Nanobody edits against a bacterial SH3 domain-containing protein

The nanobody covered a surface of its target, a bacterial SH3 domain-containing protein, where strands rich in tyrosine and tryptophan met loops bearing glutamates and lysines. None of these binders was made or assayed, so every structure and binding effect is a computed prediction.

Target sequence: MKLVVTERHLGEGIFPVFSAGSKVTELNPCKKYKNWTAGTIDGYPTYLPLDYLNKDILTRDYNPTELVASENSIVELLEVVYEWALVKNQDGSIGWLPFEILKSLDFT

Starting nanobody sequence: QVQLVESGGGLVQAGGSLRLACIASGRAVRFYRMAWFRQAPGKEREFVAAISWITGRTYYGESVKGRFTISRDNAKNTVYLQMNRLKPEDTAVYFCAAIPPFFYRSLDEDFVEFWGQGTQVTVSS

Residues are numbered sequentially along each chain, not by an antibody scheme. At the start, the binder's CDR3 lay across target W36, Y47, W84 and W96. CDR1 met target Y44 and P45, while CDR2 reached the target loop from L10 to E12. Each mutant was built from, and compared with, the best design so far.

1. W53→R, in CDR2, raised predicted affinity greatly and was carried forward. Neither the tryptophan nor the arginine held a consistent contact with the target. Elsewhere, the backbone of binder Q1 gained a hydrogen bond to target E26, but the contacts did not explain so large an effect.

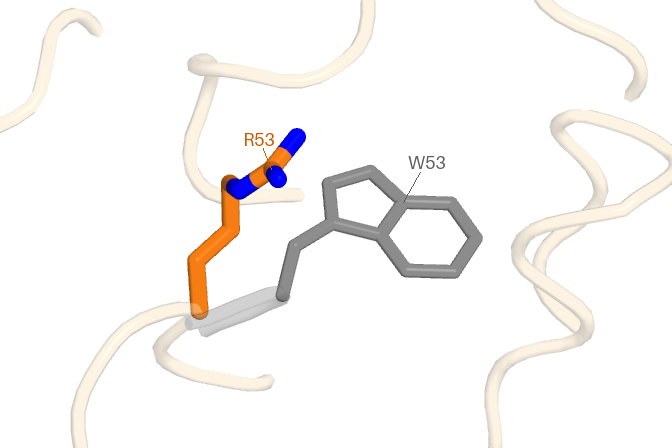
W53→R, with the old side chain gray and the new one orange; target residues, blue in close-ups, are too distant to be drawn here. These views use one predicted model apiece and draw its polar contacts as dashes; some don't hold up in repeat predictions, and the text doesn't count them.

2. I54→L in CDR2 and F111→I in CDR3 were together predicted to be neutral, and neither was kept. Leucine 54, like the isoleucine, only grazed target E12 and G13. Position 111 exchanged packing against target C30 and Y33 for packing against Y47, while retaining its contact with K32 and its backbone hydrogen bond to Y47.

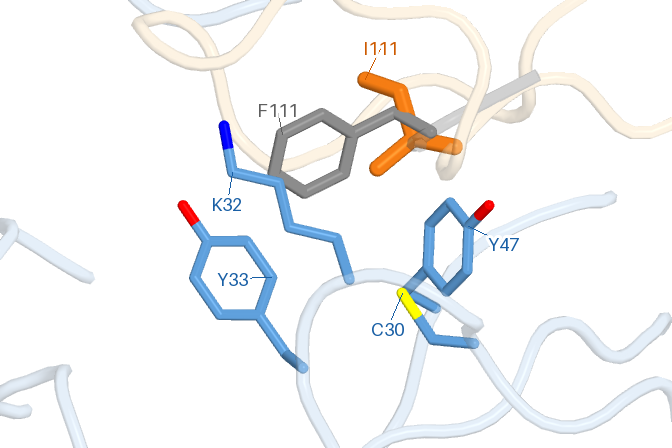
F111→I beside target C30, K32, Y33 and Y47.

3. With R105→N in CDR3, predicted affinity fell, so the arginine stayed. It had formed a salt bridge with target E7, whereas the shorter, uncharged asparagine scarcely reached E7 and H9. This acidic spot probably suited a long, positively charged side chain.

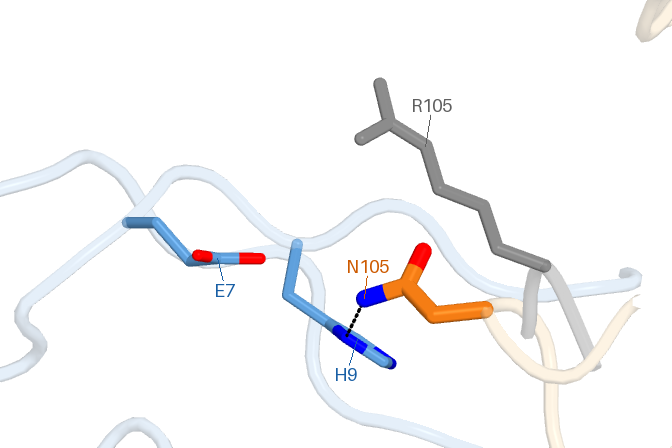
R105→N with target E7 and H9.

4. The CDR3 edit P100→W was predicted to be strongly deleterious and was dropped. The proline had rested against target T46 and Y47, but the mutant could not be placed reliably on the target. A bulky indole may not have fitted there, and losing proline's backbone constraint may also have changed the loop.

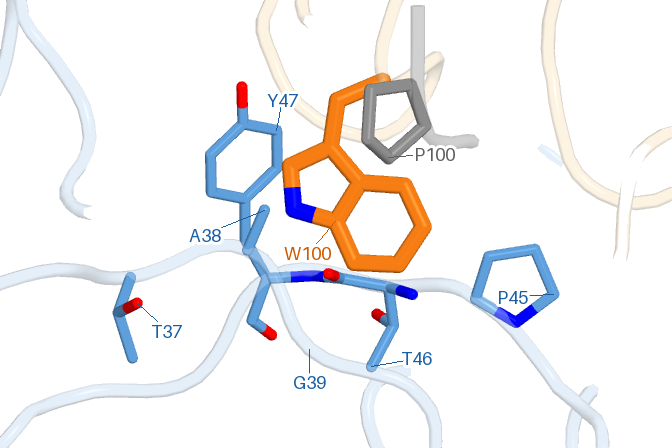
P100→W laid onto the earlier design's pose, with target residues including P45, T46 and Y47.

5. F111→K sent predicted affinity sharply down and was discarded. The phenylalanine had packed against target C30, K32 and Y33; with lysine, no dependable binding arrangement emerged. Replacing a hydrophobic ring with a positive charge beside target K32 was a likely cause.

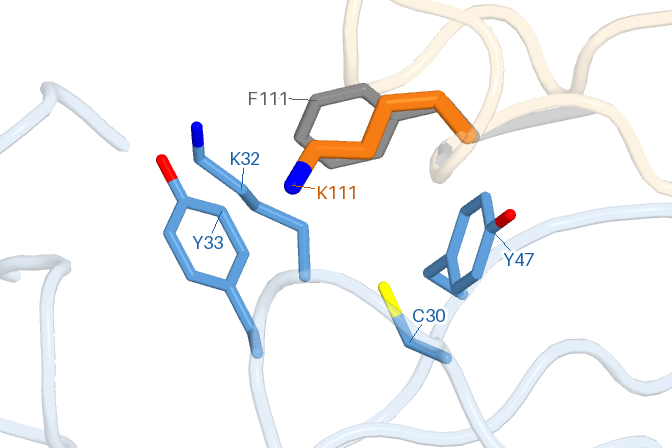
F111→K superimposed on the earlier design's pose, near target C30, K32, Y33 and Y47.

6. The CDR3 pair D110→L and F111→L was predicted to be helpful, and this mutant became the best design so far. Leucine 110 lay against target K31 and K32, as the aspartate had, perhaps matching the hydrocarbon stems of those lysines better. Leucine 111 packed against target K32, Y33 and Y47 and preserved the backbone hydrogen bond to Y47. Binder S106 also gained a hydrogen bond to target Y33. Neither edit was tried alone, so neither could be given the credit.

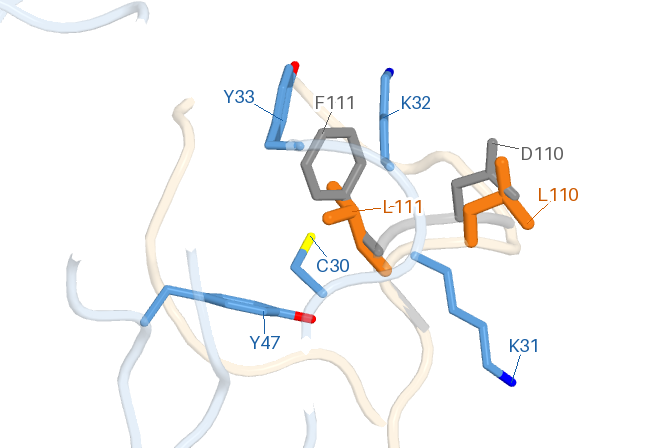
D110→L and F111→L with target C30, K31, K32, Y33 and Y47.

7. L111→I was predicted to be very harmful, and leucine remained. Its packing against target K32, Y33 and Y47 gave way to an uncertain placement of the whole binder. Isoleucine branches closer to the backbone, but shape alone was an incomplete explanation, since mutant 2 had tolerated it. The different background, with leucine now at 110, may have mattered.

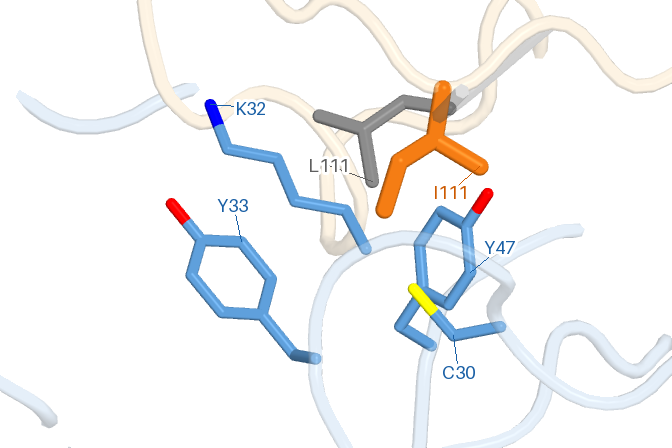
L111→I laid onto the earlier design's pose, beside target C30, K32, Y33 and Y47.

8. Predicted affinity rose with I54→P in CDR2, and the edit was kept. The isoleucine had only brushed target E12, G13 and F15, while proline settled against E12 and G13. The neighbouring binder R53 now formed hydrogen bonds to the backbone of target E12 and I14, although binder T55 lost its contact with E12. Proline may have held CDR2 in a shape that matched this target loop.

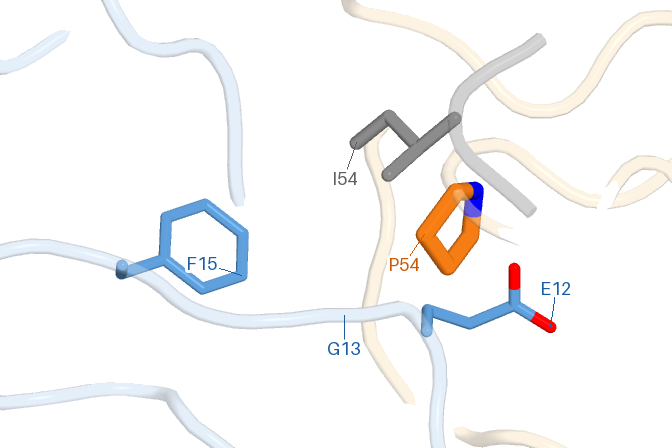
I54→P with target E12, G13 and F15.

9. Y104→S, in CDR3, was predicted to be beneficial and joined the best design so far. The tyrosine had lain along target H9, L10 and G11. Serine instead hydrogen-bonded to target H9 and E66 and packed against G11 and E12, retaining the backbone hydrogen bond to E66. Binder R105 also gained a hydrogen bond to target H9. A hydroxyl close to the backbone seemed to suit this polar site better than a large ring.

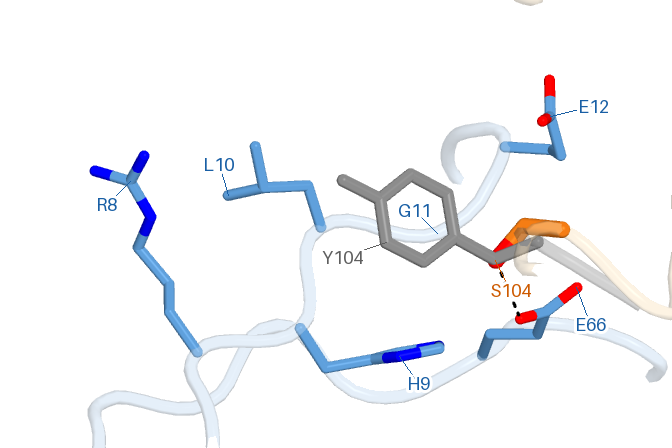
Y104→S among target R8, H9, L10, G11, E12 and E66.

10. P101→G in CDR3 lowered predicted affinity and was not retained. Glycine kept the backbone hydrogen bond to target T46 and added others to the backbone of P45 and Y47, but it lost proline's packing against target E12, F15 and P45. The new bonds apparently did not repay the missing ring and the added flexibility.

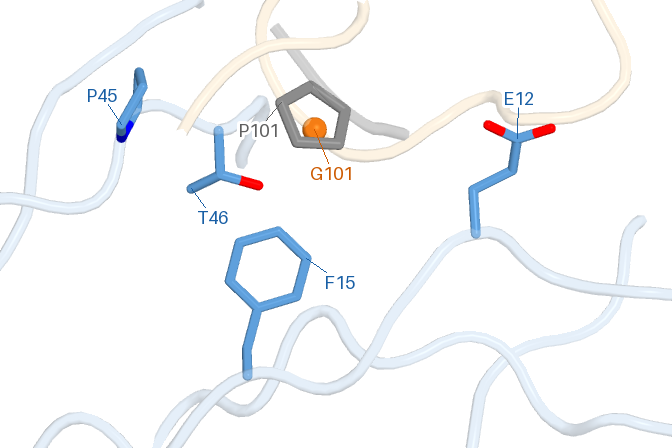
P101→G beside target E12, F15, P45 and T46.

11. The CDR2 edit S52→H was predicted to be harmful, so serine stayed. Both residues made only glancing contact with target E12, which explained little. Elsewhere, binder R53 lost its backbone hydrogen bond to E12, and binder R27 lost contact with target G43 and P45, suggesting an indirect effect of the larger side chain.

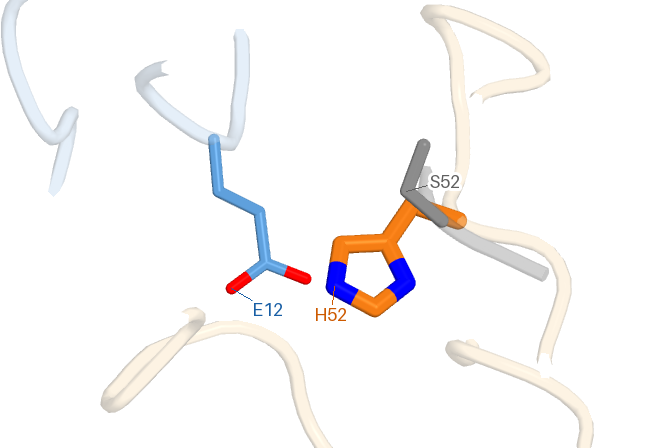
S52→H next to target E12.

12. When R27→A in CDR1 was combined with L111→F, predicted affinity fell steeply, and both edits were dropped. The arginine had formed a salt bridge with target E26, packed against T40 and P45, and hydrogen-bonded to the backbone of G43. Alanine held none of these contacts. Phenylalanine 111 kept leucine's partners and added target C30. The lost arginine contacts offered a plausible explanation, but the effects of the two edits were not separated.

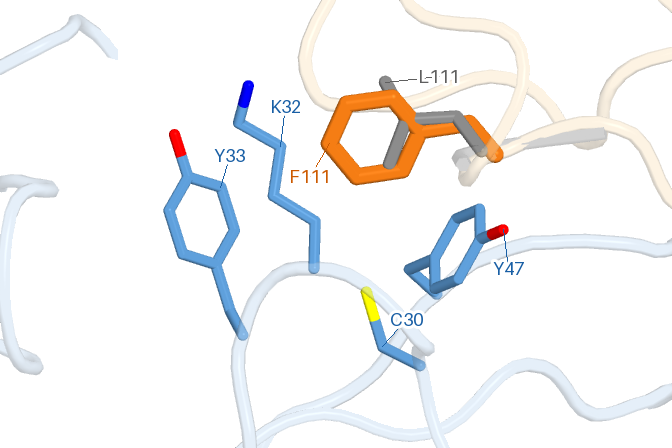
L111→F with target C30, K32, Y33 and Y47.

13. D108→A, in CDR3, was predicted to be highly deleterious and was rejected. The aspartate had lain against target K32 and formed a salt bridge with it, and the alanine mutant gave no trustworthy model of the complex. That charge pair probably helped anchor this stretch of CDR3.

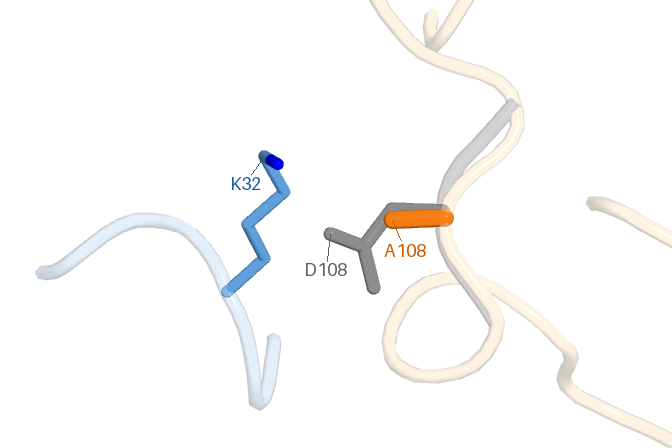
D108→A overlaid on the earlier design's pose, with target K32.

14. F102→Y in CDR3 caused a large fall in predicted affinity, and phenylalanine was retained. Its ring had sat among target W36, Y47, P64, E66, W84 and W96, whereas the mutant's position on the target was unresolved. Tyrosine adds only a hydroxyl, so this largely aromatic pocket may have lacked either room or a hydrogen-bond partner for it.

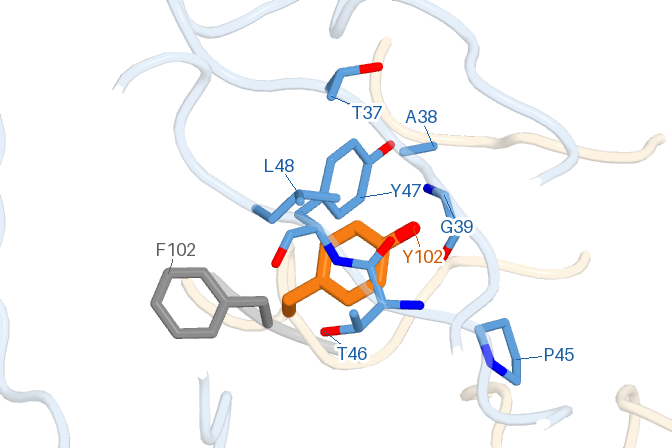
F102→Y laid onto the earlier design's pose, with target residues including A38, T46, Y47 and L48.

15. P100→I was predicted to be severely harmful and was set aside. Isoleucine still packed against target T46 and Y47 and even added P45, but binder P101 lost its backbone hydrogen bond to target T46. Together with mutant 4, this suggested that proline's compact ring and fixed backbone mattered more than extra hydrophobic surface.

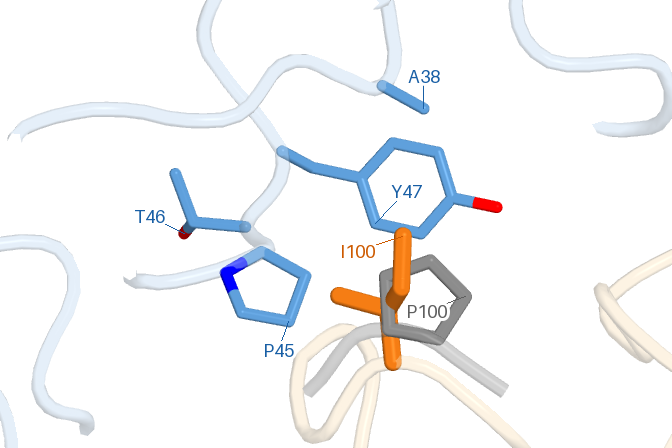
P100→I beside target A38, P45, T46 and Y47.

16. With R33→P in CDR1 and S104→Y in CDR3, predicted affinity fell far, and neither edit was kept. Proline 33 lost the arginine's salt bridge with target E12. Tyrosine 104 gave up the hydrogen bonds to target H9 and E66, instead bonding backbone to backbone with L10, and the binder shifted on the target. Mutant 9 had already favored serine over tyrosine, but the proline's share of this loss was not isolated.

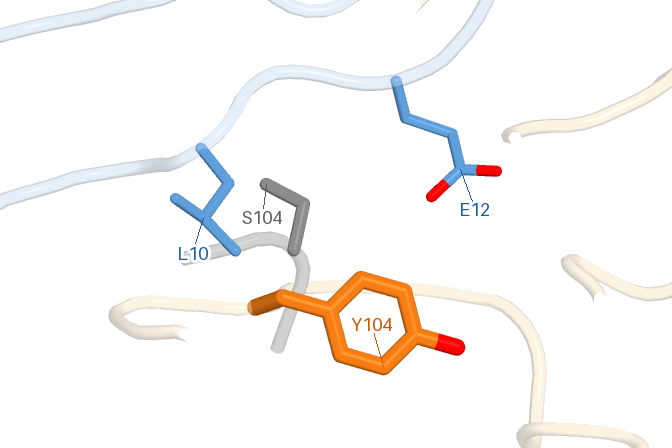
S104→Y with target L10 and E12, the old binder laid onto the new pose.

The best design overall was mutant 9, which carried W53→R, I54→P, Y104→S, D110→L and F111→L. Its predicted affinity was far above that of the starting nanobody.

Final nanobody sequence: QVQLVESGGGLVQAGGSLRLACIASGRAVRFYRMAWFRQAPGKEREFVAAISRPTGRTYYGESVKGRFTISRDNAKNTVYLQMNRLKPEDTAVYFCAAIPPFFSRSLDELLVEFWGQGTQVTVSS

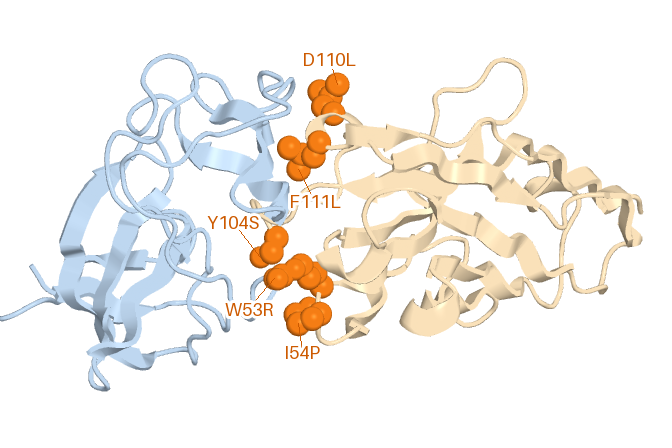
The whole final complex, with the target pale blue, the binder pale orange and the side chains that differ from the start as orange spheres.

Against this target, the predictions favored an interface carried mainly by CDR3. At its centre, binder F102 and the unedited F103 lay against the target's aromatic residues, preceded by prolines at 100 and 101. Around them, the favored binder residues were a small hydrogen-bonding serine at 104 for target H9 and E66, a positive arginine at 105 for target E7 and E100, and a negative aspartate at 108 for target K32. Leucines at 110 and 111 were favored as a pair against target K31, K32, Y33 and Y47.

In CDR2, the predictions favored serine at 52, arginine at 53 and proline at 54, facing the target loop from E12 to F15. They also supported keeping CDR1's R27 and R33 opposite target E26 and E12, although each was changed only alongside another edit. The changes they advised against were replacing proline at 100 or 101, adding a hydroxyl at 102, removing the charge at 105 or 108, and placing histidine at 52, lysine at 111, or isoleucine at 111 next to binder L110.